The target is SixA, a phosphohistidine phosphatase from Pseudomonadota. The site is a stretch of its surface formed by helices and neighbouring loops, and the binder is a minibinder of 70 residues.

Target sequence: MTSPSPIGTVVLIRHGIAEDRGGDKPDALRELTPKGAKRALAVLRLALPLLPAPDRILSSPYRRANQTAHLIAHLAHDLDMKLPDIELDDRLTPDEEQILCNEIGAAFEAGDGSSETVWLVGHNPSLEALARRLCGGEVILKKAGVAVIEQGGLVLLLKPKLAEGFED

Starting binder sequence: SRYNLEGKTLEELEKIYALAYDDVYDYYVNDYDPEEDGDEDGDGKMTEEEFEALMATYRQKLLDKYEANQ

Here is the predicted structure of the unmutated complex.
Amino acid sequence: MTSPSPIGTVVLIRHGIAEDRGGDKPDALRELTPKGAKRALAVLRLALPLLPAPDRILSSPYRRANQTAHLIAHLAHDLDMKLPDIELDDRLTPDEEQILCNEIGAAFEAGDGSSETVWLVGHNPSLEALARRLCGGEVILKKAGVAVIEQGGLVLLLKPKLAEGFED
Amino acid sequence: SRYNLEGKTLEELEKIYALAYDDVYDYYVNDYDPEEDGDEDGDGKMTEEEFEALMATYRQKLLDKYEANQ
């Protein structure tokens, strides 16, 4: 039917630490914990200046992912960086892993170094599955973690515990 | 590829580094507690030496990206 818009670079951002499952709150409404938000903010403050500038930022509509995406908007304002508006994308919800991998994977395979940069804020295992499709290797993406995948493979991986430093 | 540092001066880059230094220090050296934060990795609190090494590496990566955009 229609060809997907080519993607040259994908930035994967896993939501931060959220409230425990269970109780009477639906899973989609579980929020970041206060310390989870603080950790995500610290990681994202380091990451933003190092990240390729996005043409689009897509977020799962689940509250914990959307809260993580809004931390990015907050940091962009603090750093006087112009970023596109955050778009909600149902493919990034936990239930849509196969569609996410197929569609983003196809767009990335069609892309090259001049193609668009897309930031994706979402959940595991979907984001790790997508990383495998895009770069062929296992990528361990912790909560609040960030990975940058270009046409040549994984070029940056930030873990929420930064004691191990930055990895290529 | 473009980076979020486009249009920044070297002085603005130093401010970005200084703000990151404060936030990372405050969280990872002062506030972080693996038991309270539910961190399954169990790495423990970052030492002063580990923090300084991390920030030195970060500063170099930040400078490298800045230079690549010039």
């Amino acid at each position: 039917m229609t060809s997907p818009s080519p993607i040259g670079t994908v930035v994967l951002i896993r939501h931060g630490i959220a409230e425990d499952r269970g109780g009477d709150k639906p899973d989609a409404l579980r929020e970041l914990t206060p310390k989870g938000a603080k950790r995500a903010l610290a990681v994202l403050r380091l990451a933003l200046p190092l990240l390729p500038a996005p043409d689009r930022i897509l977020s799962s509509p689940y509250r914990r992912a959307n809260q993580t995406a809004h931390l990015i908007a907050h940091l962009a304002h603090d750093l006087d960086m112009k970023l596109p508006d955050i778009e909600l994308d149902d493919r990034l919800t936990p239930d849509e892993e196969q569609i996410l991998c197929n569609e983003i994977g196809a767009a990335f395979e069609a892309g090259d170094g001049s193609s668009e940069t897309v930031w994706l804020v979402g959940h595991n295992p979907s984001l790790e599955a997508l990383a495998r499709r895009l770069c062929g290797g296992e990528v361990i993406l912790k909560k609040a973690g960030v990975a940058v995948i270009e046409q040549g493979g994984l070029v940056l991986l930030l873990k929420p515990k930064l004691a191990e430093g930055f990895e290529d | 590829s473009r980076y979020n540092l486009e249009g920044k001066t070297l002085e603005e880059l130093e401010k970005i580094y200084a703000l990151a230094y404060d936030d990372v220090y405050d969280y990872y050296v002062n506030d972080y507690d693996p038991e309270e934060d539910g961190d399954e990795d169990g790495d423990g609190k970052m030492t002063e030496e580990e923090f300084e090494a991390l920030m030195a590496t970060y500063r170099q990566k930040l400078l490298d990206k800045y230079e690549a955009n010039q």

Every structure and binding effect here is a computed prediction, not a measurement. Each trial makes its replacements in the current lead, the best binder so far, and is judged against it.

Problem: Is the interaction with the target likely to be reinforced by K to E at position 61?

Solution: No, it is likely left as is, and the starting design remains the current lead. On the binder's second helix, K61 lies against target F166 and forms a salt bridge with D168. E61 gives up both and touches target L50 instead, so that bridge appears dispensable.

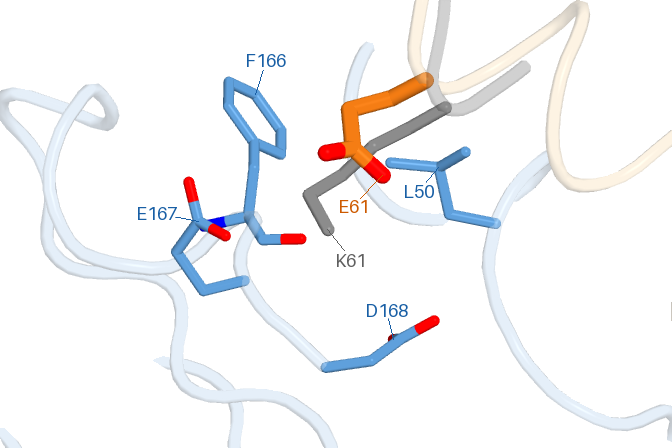
K to E at position 61 near target L50, F166 and D168, with the old side chain gray, the new one orange and target residues blue. The close-ups each come from a single predicted structure, whose polar contacts are dashed; the description keeps to bonds found in a majority of the models.

Problem: How does binding shift, if at all, with Y to E at position 27 and L to V at position 62?

Solution: Predicted binding shifts sharply downward, and the pair is dropped. Y27, on the first helix, rests on target K38, R39 and A42, while L62, on the second, covers target P49 and L50. The variant has no reliable placement, so its contacts cannot be read. Shrinking two packing side chains at once may remove too much support.

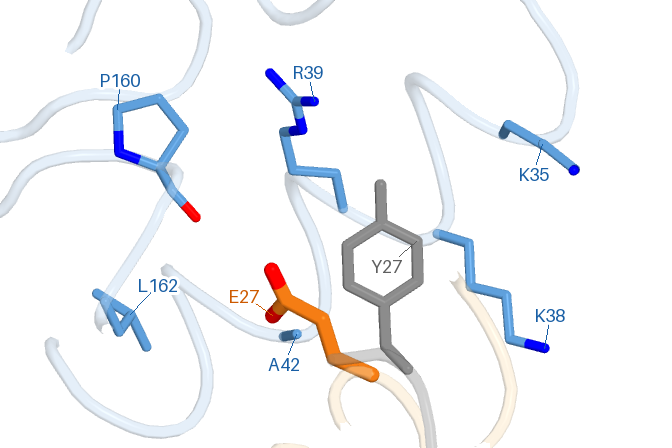
Y to E at position 27, laid onto the earlier design's pose, near target K38, R39 and A42.

Problem: How would you characterise the impact of D to I at position 43 and K to R at position 65 on the bound state?

Solution: The modelled bound state is essentially unaltered, and neither is kept. In the binder's middle loop, I43 still touches target K161 and removes a negative charge near target E164. On the second helix, K65 only grazes target L50, whereas R65 lies against it and hydrogen bonds to its backbone. Small contact losses elsewhere may offset these gains.

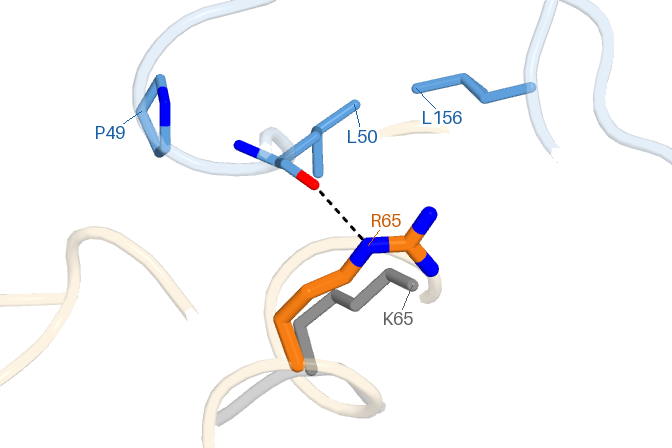
K to R at position 65 beside target P49, L50 and L156.

Problem: Are A to R at position 20 and E to G at position 36 likely to reinforce the interaction?

Solution: No, it is likely undermined severely, so the current lead stays. A20, on the first helix, sits against target R45. R20 hydrogen bonds to that residue's backbone and reaches target L46 and L79, but brings positive charge and bulk up against an arginine. In the middle loop, G36 forfeits a salt bridge with target K35. Either could be responsible.

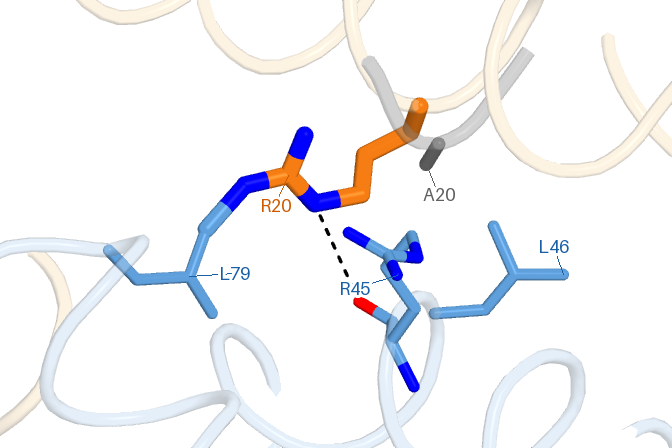
A to R at position 20 with target R45, L46 and L79.

Problem: Can you tell how binding shifts with D to Y at position 31?

Solution: It is not predicted to shift appreciably, and D31 is retained. This first-helix aspartate pairs with target K38, while tyrosine lies along K35 and K38. Lysine offers both a charged tip and a hydrocarbon stem, which may explain why either partner serves.

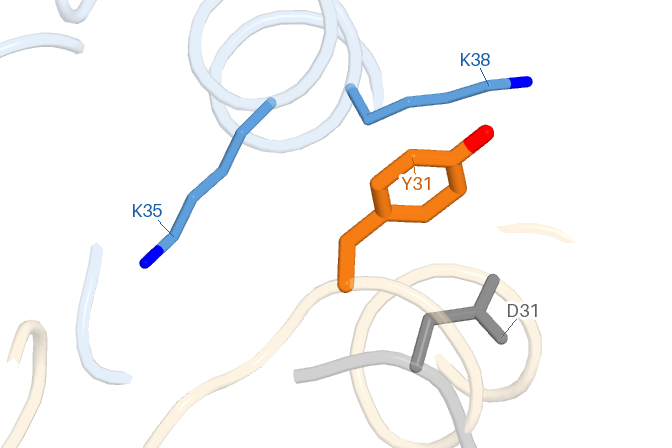
D to Y at position 31 beside target K35 and K38.

Problem: What do Y to F at position 27 and M to R at position 55 do to the bound state?

Solution: The computed bound state is greatly destabilised, and both are discarded. No dependable docked arrangement emerges. F27 keeps the ring that met target K38, R39 and A42, losing only a hydroxyl. R55 puts a charge where a second-helix methionine touched hydrophobic target L46. That seems the harsher change, though the trial does not separate them.

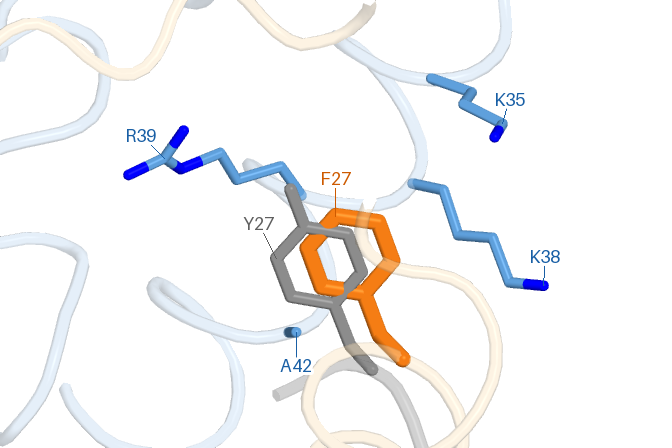
Y to F at position 27 near target K35, K38, R39 and A42.

Problem: Is the interaction likely to be reinforced by N to L at position 4 and K to V at position 65?

Solution: Yes, it is likely reinforced, and this variant becomes the current lead. In the binder's opening loop, N4 hydrogen bonds to the backbone of target L48 and touches A53 and M81. L4 surrenders that bond but nestles among target L48, A53, M81, L83 and W119, keeping the backbone pairing with L51. V65 makes fuller contact with target L50. Filling a hydrophobic pocket is a plausible cause, although the two replacements arrive together.

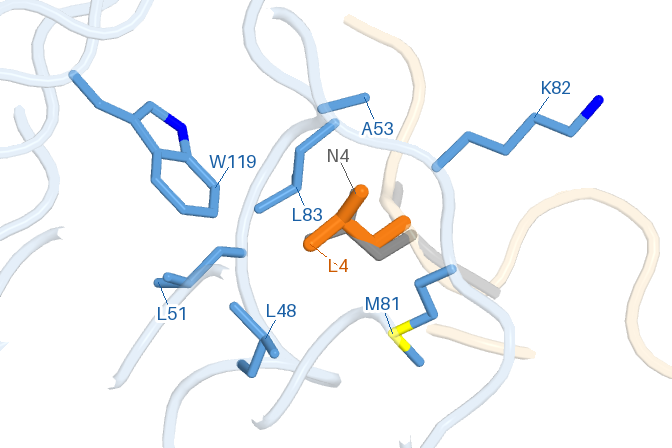
N to L at position 4 among target L48, L51, A53, M81, L83 and W119.

Problem: Which way, if any, does binding shift with Y to R at position 27 and M to R at position 46?

Solution: Predicted binding holds about level, and neither is adopted. R27 still lies against target R39 and A42, despite the like charge of R39. In the middle loop, R46 loses methionine's contact with target K161. A new salt bridge from binder E36 to target R39 may compensate. Position 27 apparently need not be aromatic.

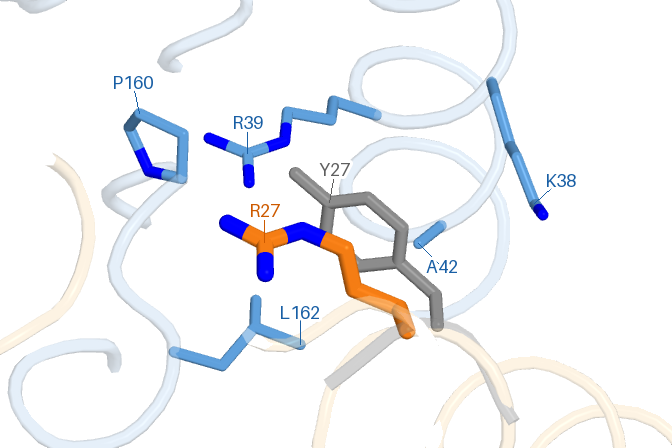
Y to R at position 27 near target K38, R39 and A42.

Problem: How would you describe the effect of L to K at position 19 on the bound state?

Solution: The modelled bound state is stabilised, and K19 joins the current lead. L19, on the first helix, has no lasting contact with the target. K19 comes near target R45, a like charge, so the contacts do not explain the gain. Lysine may simply suit an exposed position better than leucine.

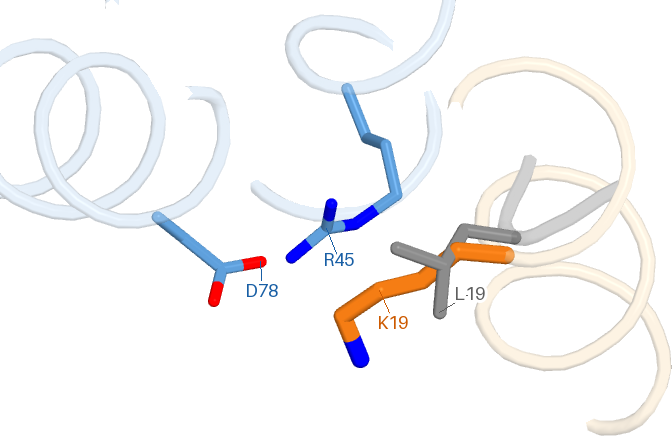
L to K at position 19 near target R45 and D78.

Problem: Are I to V at position 16 and Y to F at position 28 likely to reinforce the interaction?

Solution: No, it is likely undermined badly, and the pair is set aside. Both sit on the first helix. I16 touches target L79, whereas the shorter V16 touches P49. Y28 hydrogen bonds to the backbone of target P160 and rests on P160 and L162. F28 meets target A42, V43 and P160 but lacks the hydroxyl for that bond. Losing it may matter, though V16 could share the blame.

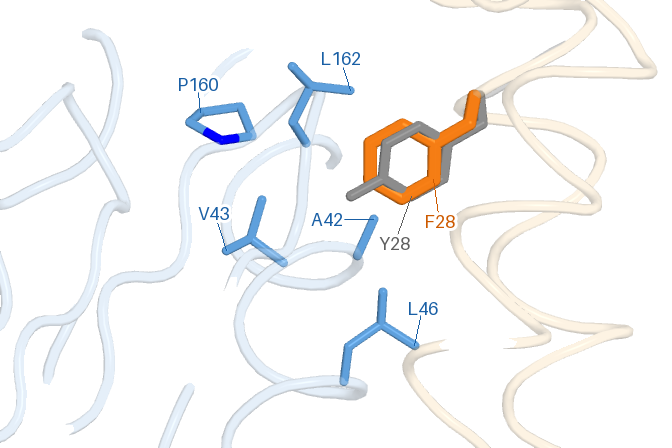
Y to F at position 28 among target A42, V43, P160 and L162.

Problem: Does binding shift with L to F at position 54?

Solution: No real shift is predicted, and the current lead is unchanged. On the second helix, L54 touches only target L162, while F54 spans L46, L162 and F166. The ring suits this hydrophobic patch, yet the broader contact brings no clear benefit here.

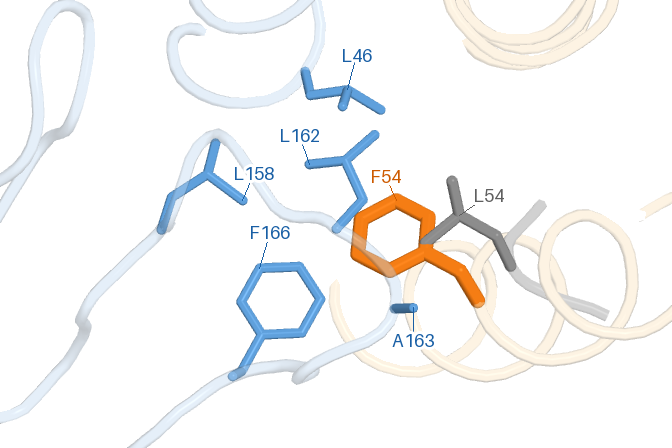
L to F at position 54 with target L46, L162 and F166.

Problem: What is the impact of R to I at position 2 and K to H at position 8 on the bound state?

Solution: The computed bound state is destabilised, so neither is kept. Both lie in the opening loop. I2 preserves the backbone hydrogen bond with target A53. K8 touches target M81 and hydrogen bonds to the backbone at L79 and D80, and the shorter H8 does none of this. That is the most visible loss, but it need not be the cause.

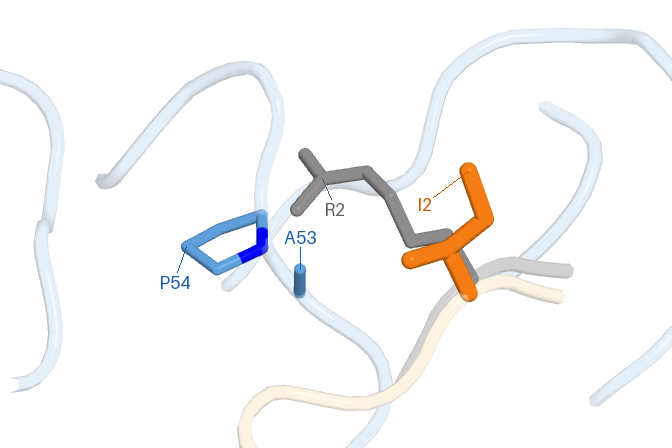
R to I at position 2 beside target A53 and P54.

Problem: Is the interaction likely to be reinforced by D to A at position 23 and L to F at position 54?

Solution: Yes, it is likely reinforced, and both enter the current lead. F54 again spans target L46, L162 and F166. On the first helix, D23 forms a salt bridge with target R45 but also sits near the negative target D78. A23 sheds both interactions, and binder K19 now hydrogen bonds to the backbone of D78. Since F54 alone changed little, A23 makes the difference, by itself or together with F54, perhaps by relieving repulsion.

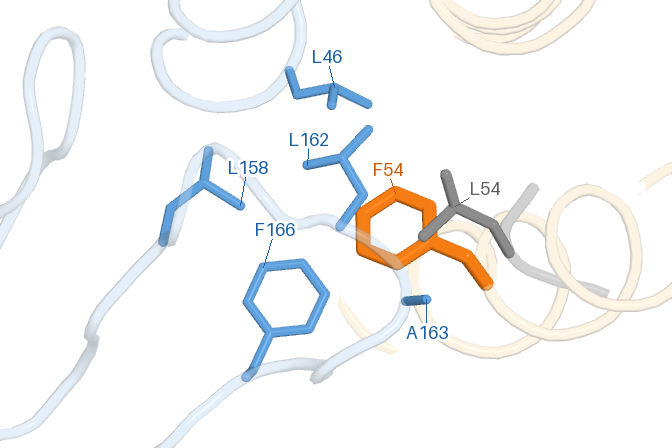
L to F at position 54 with target L46, L158, L162, A163 and F166.

Problem: How does binding shift, if at all, with D to W at position 26 and D to E at position 41?

Solution: Predicted binding barely moves, and neither is carried forward. On the first helix, W26 trades a salt bridge with target K38 for packing against it, and binder D31 loses its bridge to that lysine too. In the middle loop, D41 only brushes target K161, while E41 reaches K143. This lysine-rich region seems to accept several arrangements.

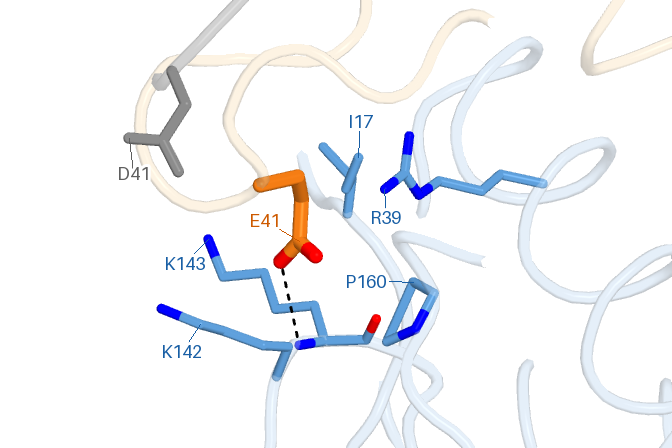
D to E at position 41, with the old binder laid onto the new pose, near target R39, K142 and K143.

Problem: How do A to D at position 18 and V to K at position 65 affect the bound state?

Solution: The modelled bound state is about the same, and the current lead stands. Position 18, on the first helix, stays clear of the target either way. K65 touches target L50 as valine does. Since restoring lysine costs little, L4 probably supplied most of the earlier gain made alongside V65.

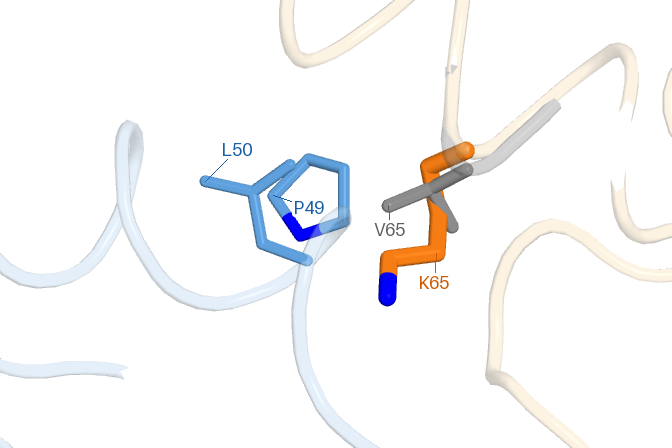
V to K at position 65 beside target P49 and L50.

Problem: Are A to D at position 20 and Y to E at position 27 likely to reinforce the interaction?

Solution: No, it is likely undermined, and both are dropped. D20 keeps alanine's contact with target R45, adds a salt bridge to it and reaches L46. E27 forms salt bridges with target K38 and R39, which tyrosine merely rests on. The new contacts do not explain the decline, though stripping water from charged groups may cost more than the bridges repay.

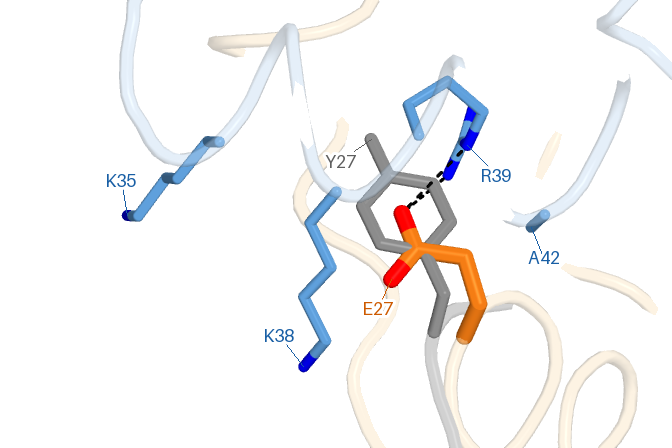
Y to E at position 27 with target K35, K38, R39 and A42.

Problem: Can you tell how binding shifts with K to A at position 8 and Y to H at position 27?

Solution: It is predicted to stay about where it is, and the current lead is retained. A8 loses all of lysine's contacts with target L79, D80 and M81, and H27 keeps target R39 but not K38. The K8 contacts therefore look dispensable, suggesting that the earlier decline with I2 and H8 involved more than their loss.

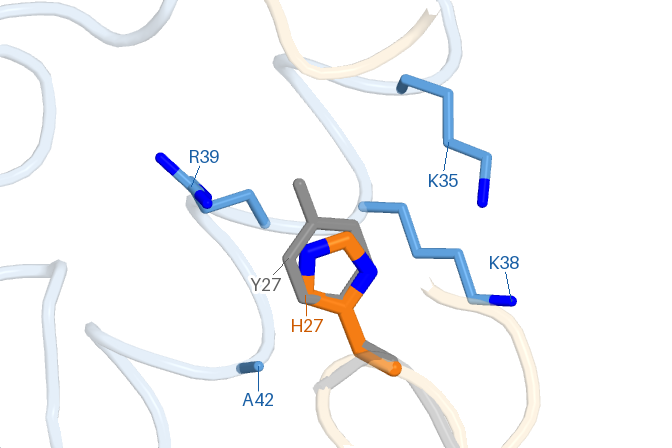
Y to H at position 27 near target K38, R39 and A42.

The best design overall carries N to L at position 4, L to K at position 19, D to A at position 23, L to F at position 54 and K to V at position 65. Its predicted binding is far better than that of the starting design, and its interface is modelled with confidence.

Final binder sequence: SRYLLEGKTLEELEKIYAKAYDAVYDYYVNDYDPEEDGDEDGDGKMTEEEFEAFMATYRQKLLDVYEANQ

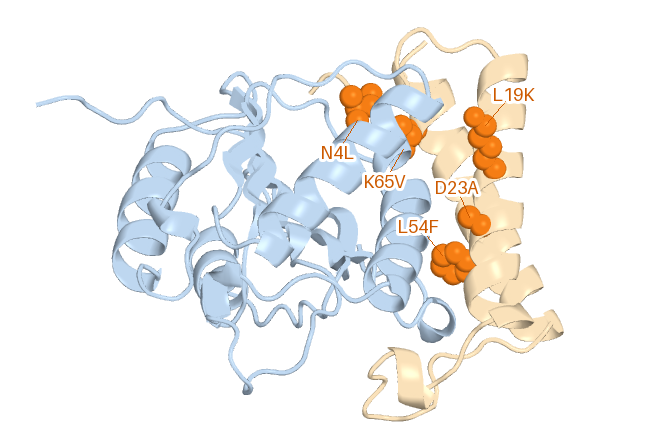
The whole final complex, with the target pale blue, the binder pale orange and the side chains that differ from the start as orange spheres.

What does this target want from a binder? The predictions favor a leucine at position 4 in the pocket lined by target L48, M81, L83 and W119, held by backbone bonds to target L51 and A53. They favor hydrophobic side chains at binder positions 54, 55, 58 and 62, covering target L46, P49, L50, L162 and F166, and keeping binder Y28 with its bond to target P160. Near target R45 and D78, they favor lysine at position 19, which forms a salt bridge with D78 in the final model, and small, neutral residues at 20 and 23. Binder positions 26, 31, 61 and 65 appear tolerant.

The predictions argue against charge at 20 or 55, glutamate at 27, and trimming 16, 28 or 62, although each warning rests on paired replacements. Nor do they reward salt bridges for their own sake: here a design can lose one and improve, or gain several and decline.